The core-binding domain of the XerD-like tyrosine recombinase from Streptococcus mutans poses a problem of mixed chemistry. The site is largely helical, with leucines and aromatic rings lying among charged and amide side chains, so a binder has to cover greasy surface without stranding polar groups. Here the binder is an antibody Fv. All structures and binding outcomes below are computed rather than measured.

Target sequence: MITFISKFLASKSLTLNSQKSYLYDLQQFAEIIGEEVTPNKLKLYEQSLADLKVSAKKRKISAVNQFLFFLY

Starting design: VH: QVQLVQSGAEVKKPGSSVKVSCKASGGTFNNYIFSWVRQAPGQGLEYLGYIRLKYGITRYNQKFKGRVTITADKSTSTAYMELSSLRSEDTAVYYCARIIKDKKLESYDIYWGQGTMVTVSS VL: DVVMTQSPLSLPVTLGQPASISCRSSQSFVDLKLVYQQYWFQQRPGQSPRRLIYKVSNRASGVPDRFSGSGSGTDFTLKISRVEAEDVGVYYCMQLLLLILTFGQGTKLEIK

Folding the sequences together gives this model.
């Protein structure tokens, strides 16, 4: 999981600040998911976002969506 | 143009195994994903599993309890599905499907083989 | 595990009349739309499945505009505005999640 985050970030033309933001969000995702992404673990991740502000949730979901589409 | 050609029909006895092949041609992208789906006579579509060719990563429908094995050969762009300990209820048409990511549309194109009839009878 | 449930399972229709098929998923990943996608397939007698609708509402290439898809969350609908004789076959809703395919039971469309 974590090794693919750097490959994903390298595939995008990002500013340094954008790279830091993506990295932060995707590292939190990887901590919850672990090594293998499963539907059950994705539900756990979605639940972990329940109490966040809408803007923070949207940012994290956007990063995760793009990362998972890169992987799969 | 993406094309999938499957091996020919097979007749098998209960307790034996069958291995169906699926050769892909066309397309310029090396990230092949092959999915296997079966359809018993008069019944619906049933997912068996997939292989991600680039990494050799597989996932299986747990209903089959390790009876299904999916493999691939990168050099021939061919995927294989083997079903062991065959039963009469395994009689079905077995389809391969190639899944191709379309990054522009942010979607998946899904191309189906012609199907392979496997008949399990005593 | 995810289950897709179609209704009706048998759909006799008079030529030229509309048809509607419902599909319900036991789970939804509404926010993860890039890896959680919904499709409709048509299977004519003796043929392999054919993709009709991708990503809920987009018609695949070559699909007539009398076919439309809609829905959100766990509920999806395929509509045929005017059924033609060539529309006979079985229609499947399908969910793609992390490359895992889940199919509904199928709806057999027949001309009365």

Numbering is sequential along each chain. Antibody residues are marked heavy or light, and unmarked numbered residues belong to the target.

## Heavy Ile33Val and light Asp31Gly

The first mutant combines heavy Ile33Val in CDR-H1 with light Asp31Gly in CDR-L1. The isoleucine only grazes Tyr72. The aspartate rests against Ile61, hydrogen-bonds through its backbone to Asn65, and sits close to Glu46.

The modelled interaction gets slightly stronger, and this becomes the running best. The valine has no lasting contact, while the glycine keeps the Asn65 bond and the backbone of light Val30 gains one to Glu46. Relief of repulsion between carboxylates is a likely reason, though neither change is tested alone.

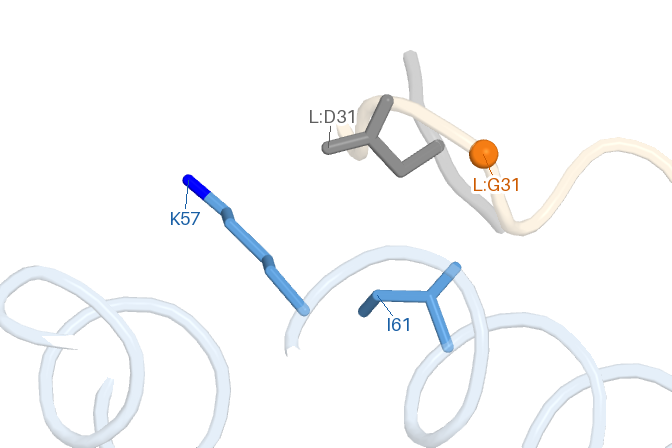
Light Asp31Gly near Lys57 and Ile61, with the old side chain gray, the new residue orange and target residues blue. Each close-up shows one of several predicted models, with close polar atoms joined by dashes; some don't hold up in repeat predictions, and the text doesn't count them.

## Light Leu32Met

Next door, light Leu32Met replaces a leucine that now lies against Asn65.

This mutant is expected to be a stronger binder, and the change is carried forward. The methionine touches Leu42 and Ile61 as well as Asn65, and the backbone of light Val35 gains a hydrogen bond to Asn65. A longer, unbranched side chain probably reaches this hydrophobic patch more easily.

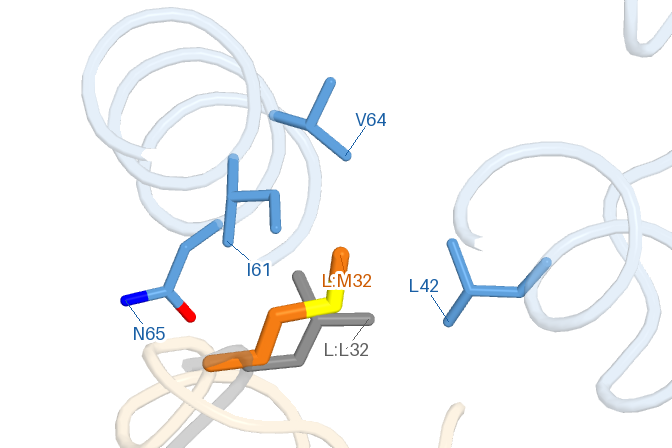
Light Leu32Met with target Leu42, Ile61, Val64 and Asn65.

## Heavy Glu106Leu and light Leu98Tyr

Heavy Glu106Leu alters a CDR-H3 residue lying against Phe69. Light Leu98Tyr, in CDR-L3, replaces a leucine that contacts Val37, Thr38, Pro39 and Tyr72.

The pair underperforms in silico by a wide margin and is dropped. Both new residues keep the old partners, but light Met32 loses Ile61 and Asn65, and light Leu34 loses Gln66. The larger tyrosine may push the light chain out of register, although the lost glutamate could also contribute.

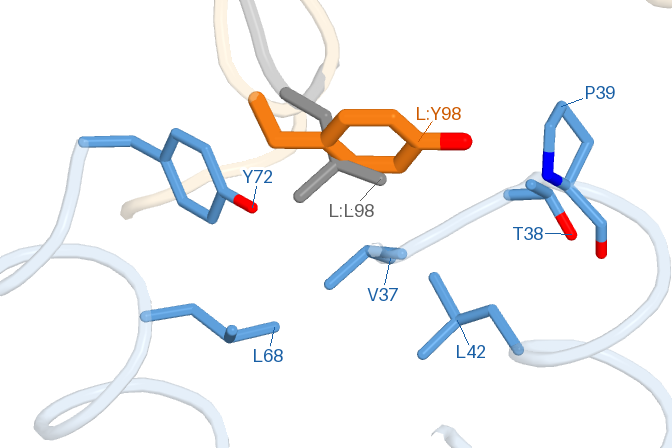
Light Leu98Tyr among target Val37, Thr38, Pro39, Leu42, Leu68 and Tyr72.

## Heavy Ser107Phe, light Val30Asn and light Leu34Ile

Heavy Ser107Phe and light Val30Asn change marginal residues, the serine skimming Phe69 and the valine Glu46 and Ile61. Light Leu34Ile changes a well-seated one, which touches Asn65, Gln66 and Phe69 and has a backbone hydrogen bond to Asn65.

Together they are predicted to destabilize the complex, so the running best stands. The phenylalanine remains marginal, and the asparagine's backbone bonds to Glu46. The isoleucine gives up Gln66, and heavy Tyr108 loses its hydrogen bond to the Tyr72 backbone. These losses may explain the result, but no single change can be blamed.

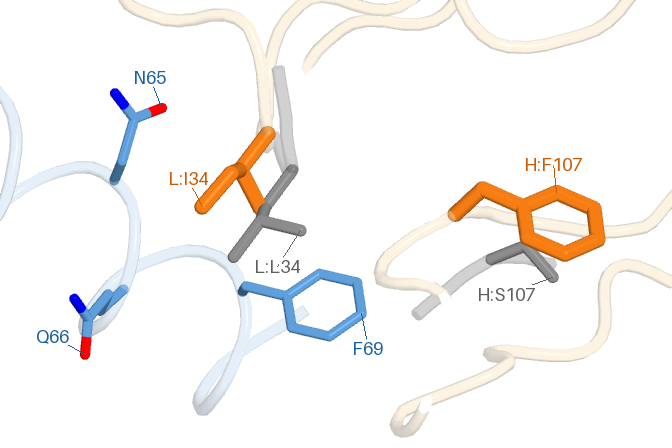
Light Leu34Ile and heavy Ser107Phe beside target Asn65, Gln66 and Phe69.

## Light Lys33Ile

Light Lys33Ile replaces a CDR-L1 lysine that only brushes Asn65.

The modelled interaction gets weaker, and the change is not kept. The isoleucine is just as detached, but its neighbors suffer: light Met32 leaves Ile61 and Asn65, and light Val35 loses its Asn65 bond while picking up Phe69. The effect seems indirect, perhaps because a beta-branched residue favors a different loop shape.

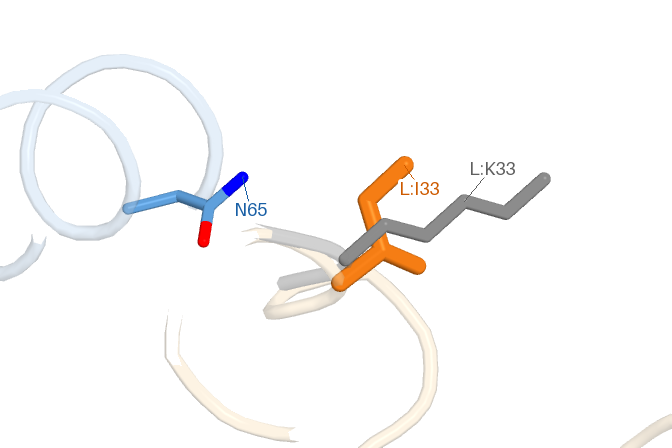
Light Lys33Ile next to target Asn65.

## Light Val30Glu, Lys33Pro and Leu97Phe

Light Val30Glu and light Lys33Pro revisit the loosely engaged positions near Glu46, Ile61 and Asn65. With them comes light Leu97Phe in CDR-L3, where the leucine touches Pro39.

This mutant slightly outperforms the running best in silico and replaces it. The phenylalanine spans Thr38, Pro39 and Leu42, while the glutamate and proline make little or no contact. Light Met32 now reaches Val64, and light Tyr36 reaches Leu42. Proline may steady the loop, but its share cannot be separated from the others.

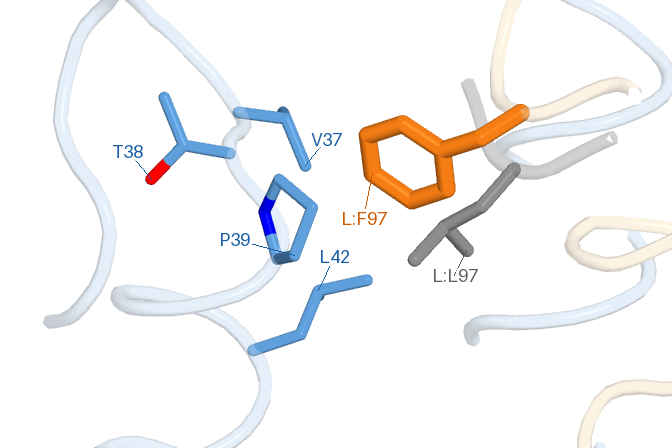
Light Leu97Phe with target Val37, Thr38, Pro39 and Leu42.

## Light Met32Ile

Light Met32Ile changes the methionine that contacts Ile61, Val64 and Asn65.

The result is expected to be a weaker binder, so methionine stays. Isoleucine retains Ile61 and Asn65 but misses Val64, and light Val35 loses its hold on Asn65. As with leucine earlier, a shorter, branched side chain appears to fit less well, hydrophobic though it is.

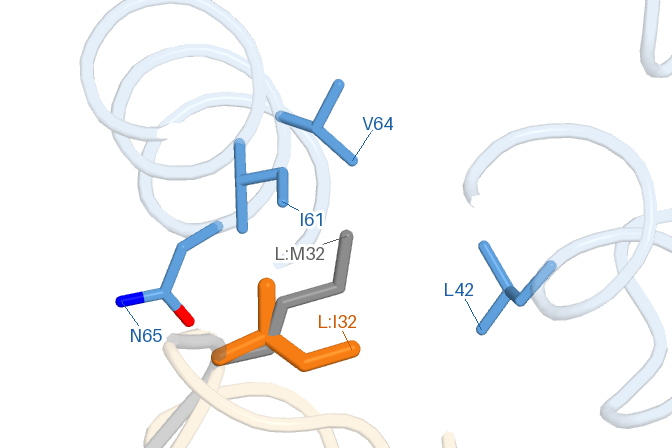
Light Met32Ile among target Leu42, Ile61, Val64 and Asn65.

## Light Val35Phe and Gln37Phe

Light Val35Phe replaces a valine that sits against Asn65 and Leu68, its backbone bonded to Asn65. Light Gln37Phe replaces a glutamine at the fringe of Phe69.

These changes are predicted to destabilize the complex greatly and are discarded. Light Phe35 contacts Leu68, Phe69 and Tyr72, while light Phe37 stays peripheral. The antibody shifts on the target, light Met32 loses Val64 and Asn65, and light Leu34 loses its Asn65 bond. The added bulk probably cannot fit without displacing the loop.

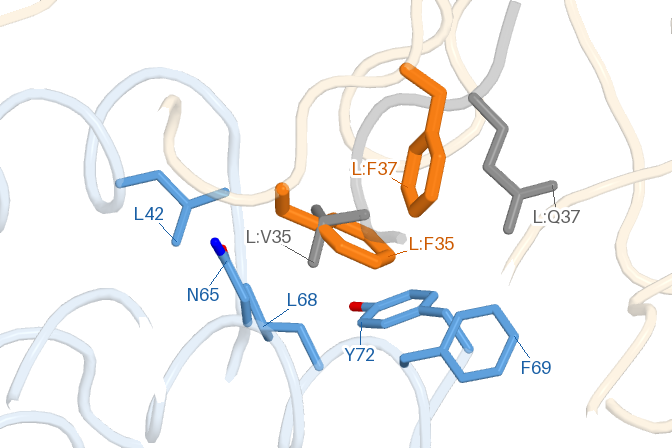
Light Val35Phe and light Gln37Phe with target Leu42, Asn65, Leu68, Phe69 and Tyr72.

## Light Phe97Thr

Light Phe97Thr removes the ring covering Thr38, Pro39 and Leu42.

The modelled interaction gets slightly stronger, giving a new running best. Threonine scarcely meets Pro39, but light Leu98 picks up Thr38 and Pro39, and light Phe29 gains Tyr45. A small residue here may let its neighbors settle closer, and the ring's own contacts are evidently dispensable.

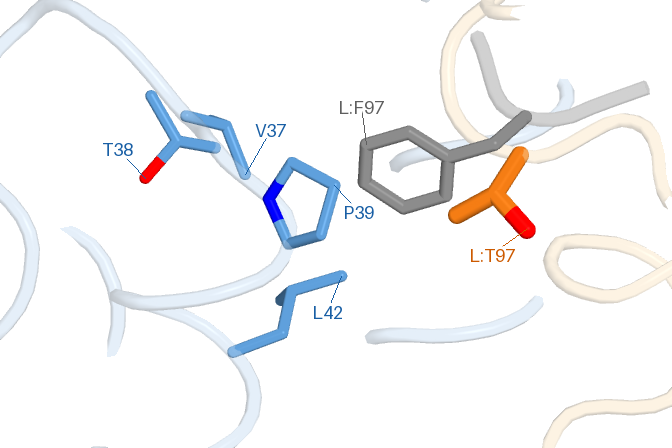
Light Phe97Thr beside target Val37, Thr38, Pro39 and Leu42.

## Heavy Arg52Met

In CDR-H2, heavy Arg52Met replaces an arginine that hydrogen-bonds to the backbone of Leu71.

Predicted binding is essentially unchanged, and arginine is retained. The methionine leans on Tyr72, and heavy Arg59 forms a salt bridge with Glu36. These gains plausibly offset the lost hydrogen bond.

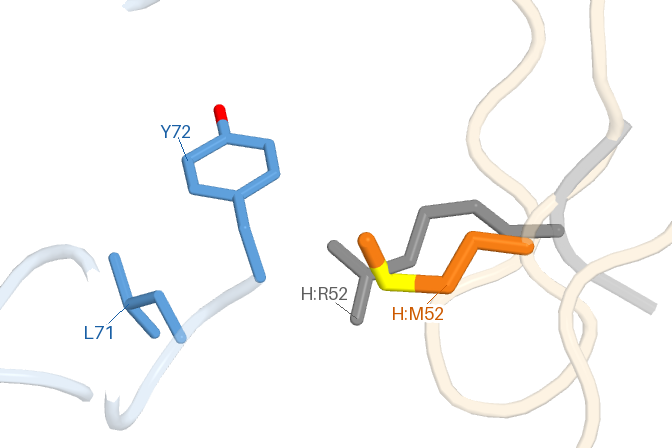
Heavy Arg52Met near target Leu71 and Tyr72.

## Light Leu99Met

Light Leu99Met changes a CDR-L3 leucine resting on Tyr72.

The mutant slightly underperforms in silico and is set aside. Methionine still touches Tyr72, but light Leu98 loses Leu42 and light Phe29 loses Tyr45. Its extra reach finds no new partner here, and leucine may support the surrounding fit better.

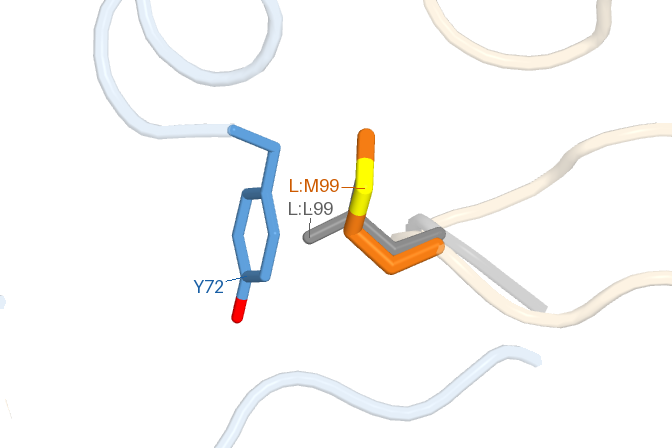
Light Leu99Met with target Tyr72.

## Heavy Glu106Val

Heavy Glu106Val returns to the glutamate against Phe69, this time changing it alone.

A weaker binder is expected, and the running best holds. Valine keeps the Phe69 contact, and light Gln27 and heavy Arg59 even gain interactions, so the contacts do not explain the drop. It does suggest that losing this glutamate may also have hurt the earlier mutant with leucine here.

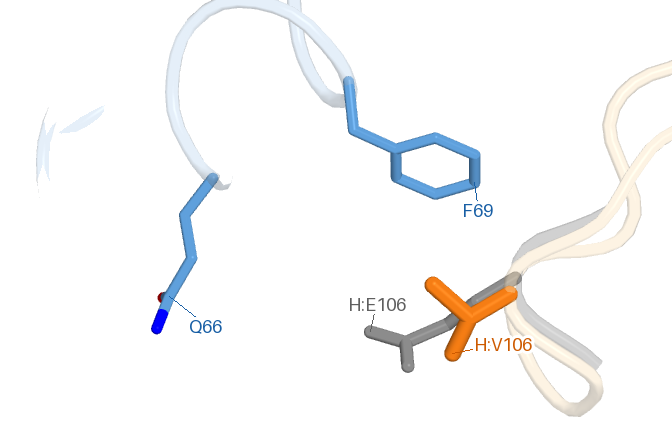
Heavy Glu106Val beside target Gln66 and Phe69.

## Light Pro33His

Light Pro33His replaces the proline that lightly skirts Asn65.

The modelled interaction stays about the same, so proline remains. The histidine's backbone hydrogen-bonds to Asn65, and the light chain adds bonds to Pro39, Asn40 and Lys43. Exposed hydrogen bonds often gain little over those to water, or they may just balance the loss of proline's rigidity.

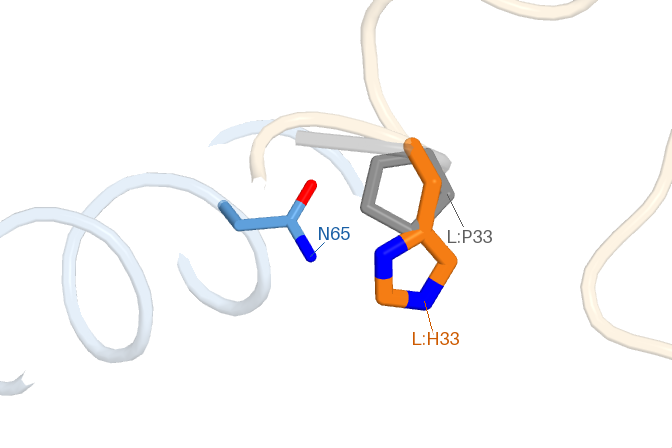
Light Pro33His next to target Asn65.

## Heavy Arg52Leu, light Glu30Lys and light Met32Ser

Heavy Arg52Leu removes the arginine bonded to the Leu71 backbone, and light Glu30Lys reverses a charge at the edge of Glu46 and Ile61. Light Met32Ser shortens the side chain lying along Ile61, Val64 and Asn65.

This mutant is expected to be a far weaker binder and is not adopted. The leucine meets Tyr72, the lysine finds no stable partner, and the serine hydrogen-bonds to Glu46 instead of covering the hydrophobic patch. Light Phe29 also loses Leu42, Tyr45 and Glu46. Given the earlier single changes, losing the methionine is the likeliest cause, though it is not isolated here.

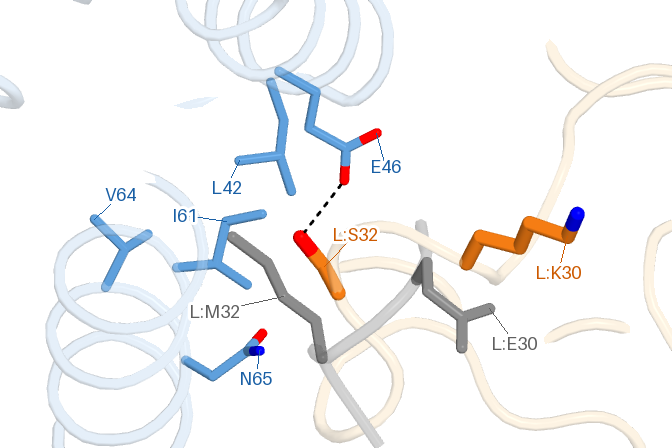
Light Met32Ser and light Glu30Lys with target Leu42, Glu46, Ile61, Val64 and Asn65.

## The overall best and what the target favors

The overall best is the mutant that introduces light Phe97Thr. Relative to the start, it carries heavy Ile33Val and the light-chain changes Val30Glu, Asp31Gly, Leu32Met, Lys33Pro and Leu97Thr. It is expected to be a far stronger binder than the starting design, and its interface is predicted with confidence.

Final design: VH: QVQLVQSGAEVKKPGSSVKVSCKASGGTFNNYVFSWVRQAPGQGLEYLGYIRLKYGITRYNQKFKGRVTITADKSTSTAYMELSSLRSEDTAVYYCARIIKDKKLESYDIYWGQGTMVTVSS VL: DVVMTQSPLSLPVTLGQPASISCRSSQSFEGMPLVYQQYWFQQRPGQSPRRLIYKVSNRASGVPDRFSGSGSGTDFTLKISRVEAEDVGVYYCMQLTLLILTFGQGTKLEIK

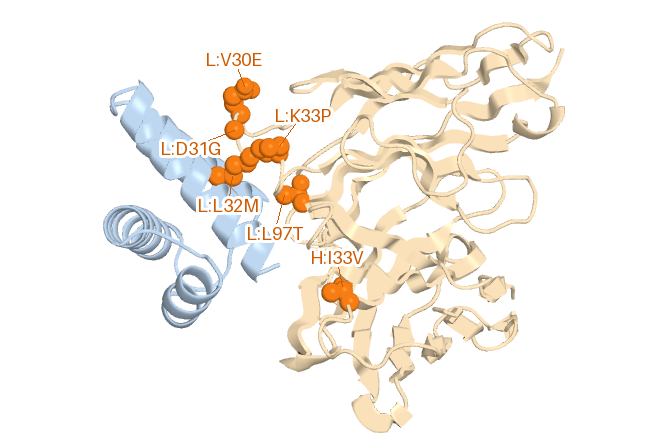
The whole final complex, with the target pale blue, the binder pale orange and side chains that differ from the start as orange spheres.

The predictions favor a closely fitted hydrophobic surface, anchored by backbone hydrogen bonds from light Leu34 and light Val35 to Asn65. Light Phe29 lays an aromatic ring across Leu42, Tyr45, Glu46 and Ile61, and light position 32 does best with a long, flexible methionine reaching Ile61 and Val64. Leucines suit light positions 98 and 99, together covering Tyr72 and the surface around Pro39. Heavy Lys101 and heavy Tyr108 engage Phe69 and the nearby target backbone, with glutamate preferred at heavy position 106.

Around this core, the predictions prefer threonine to phenylalanine at light position 97, and accept proline or histidine at light position 33 and arginine or methionine at heavy position 52. They disfavor isoleucine at light positions 32 and 33. Less certainly, since the evidence comes from combined changes, they argue against an acid at light position 31 beside Glu46, a small polar residue at light position 32, and aromatic bulk at light positions 35 and 98, where it may unseat the neighbors that carry the interface.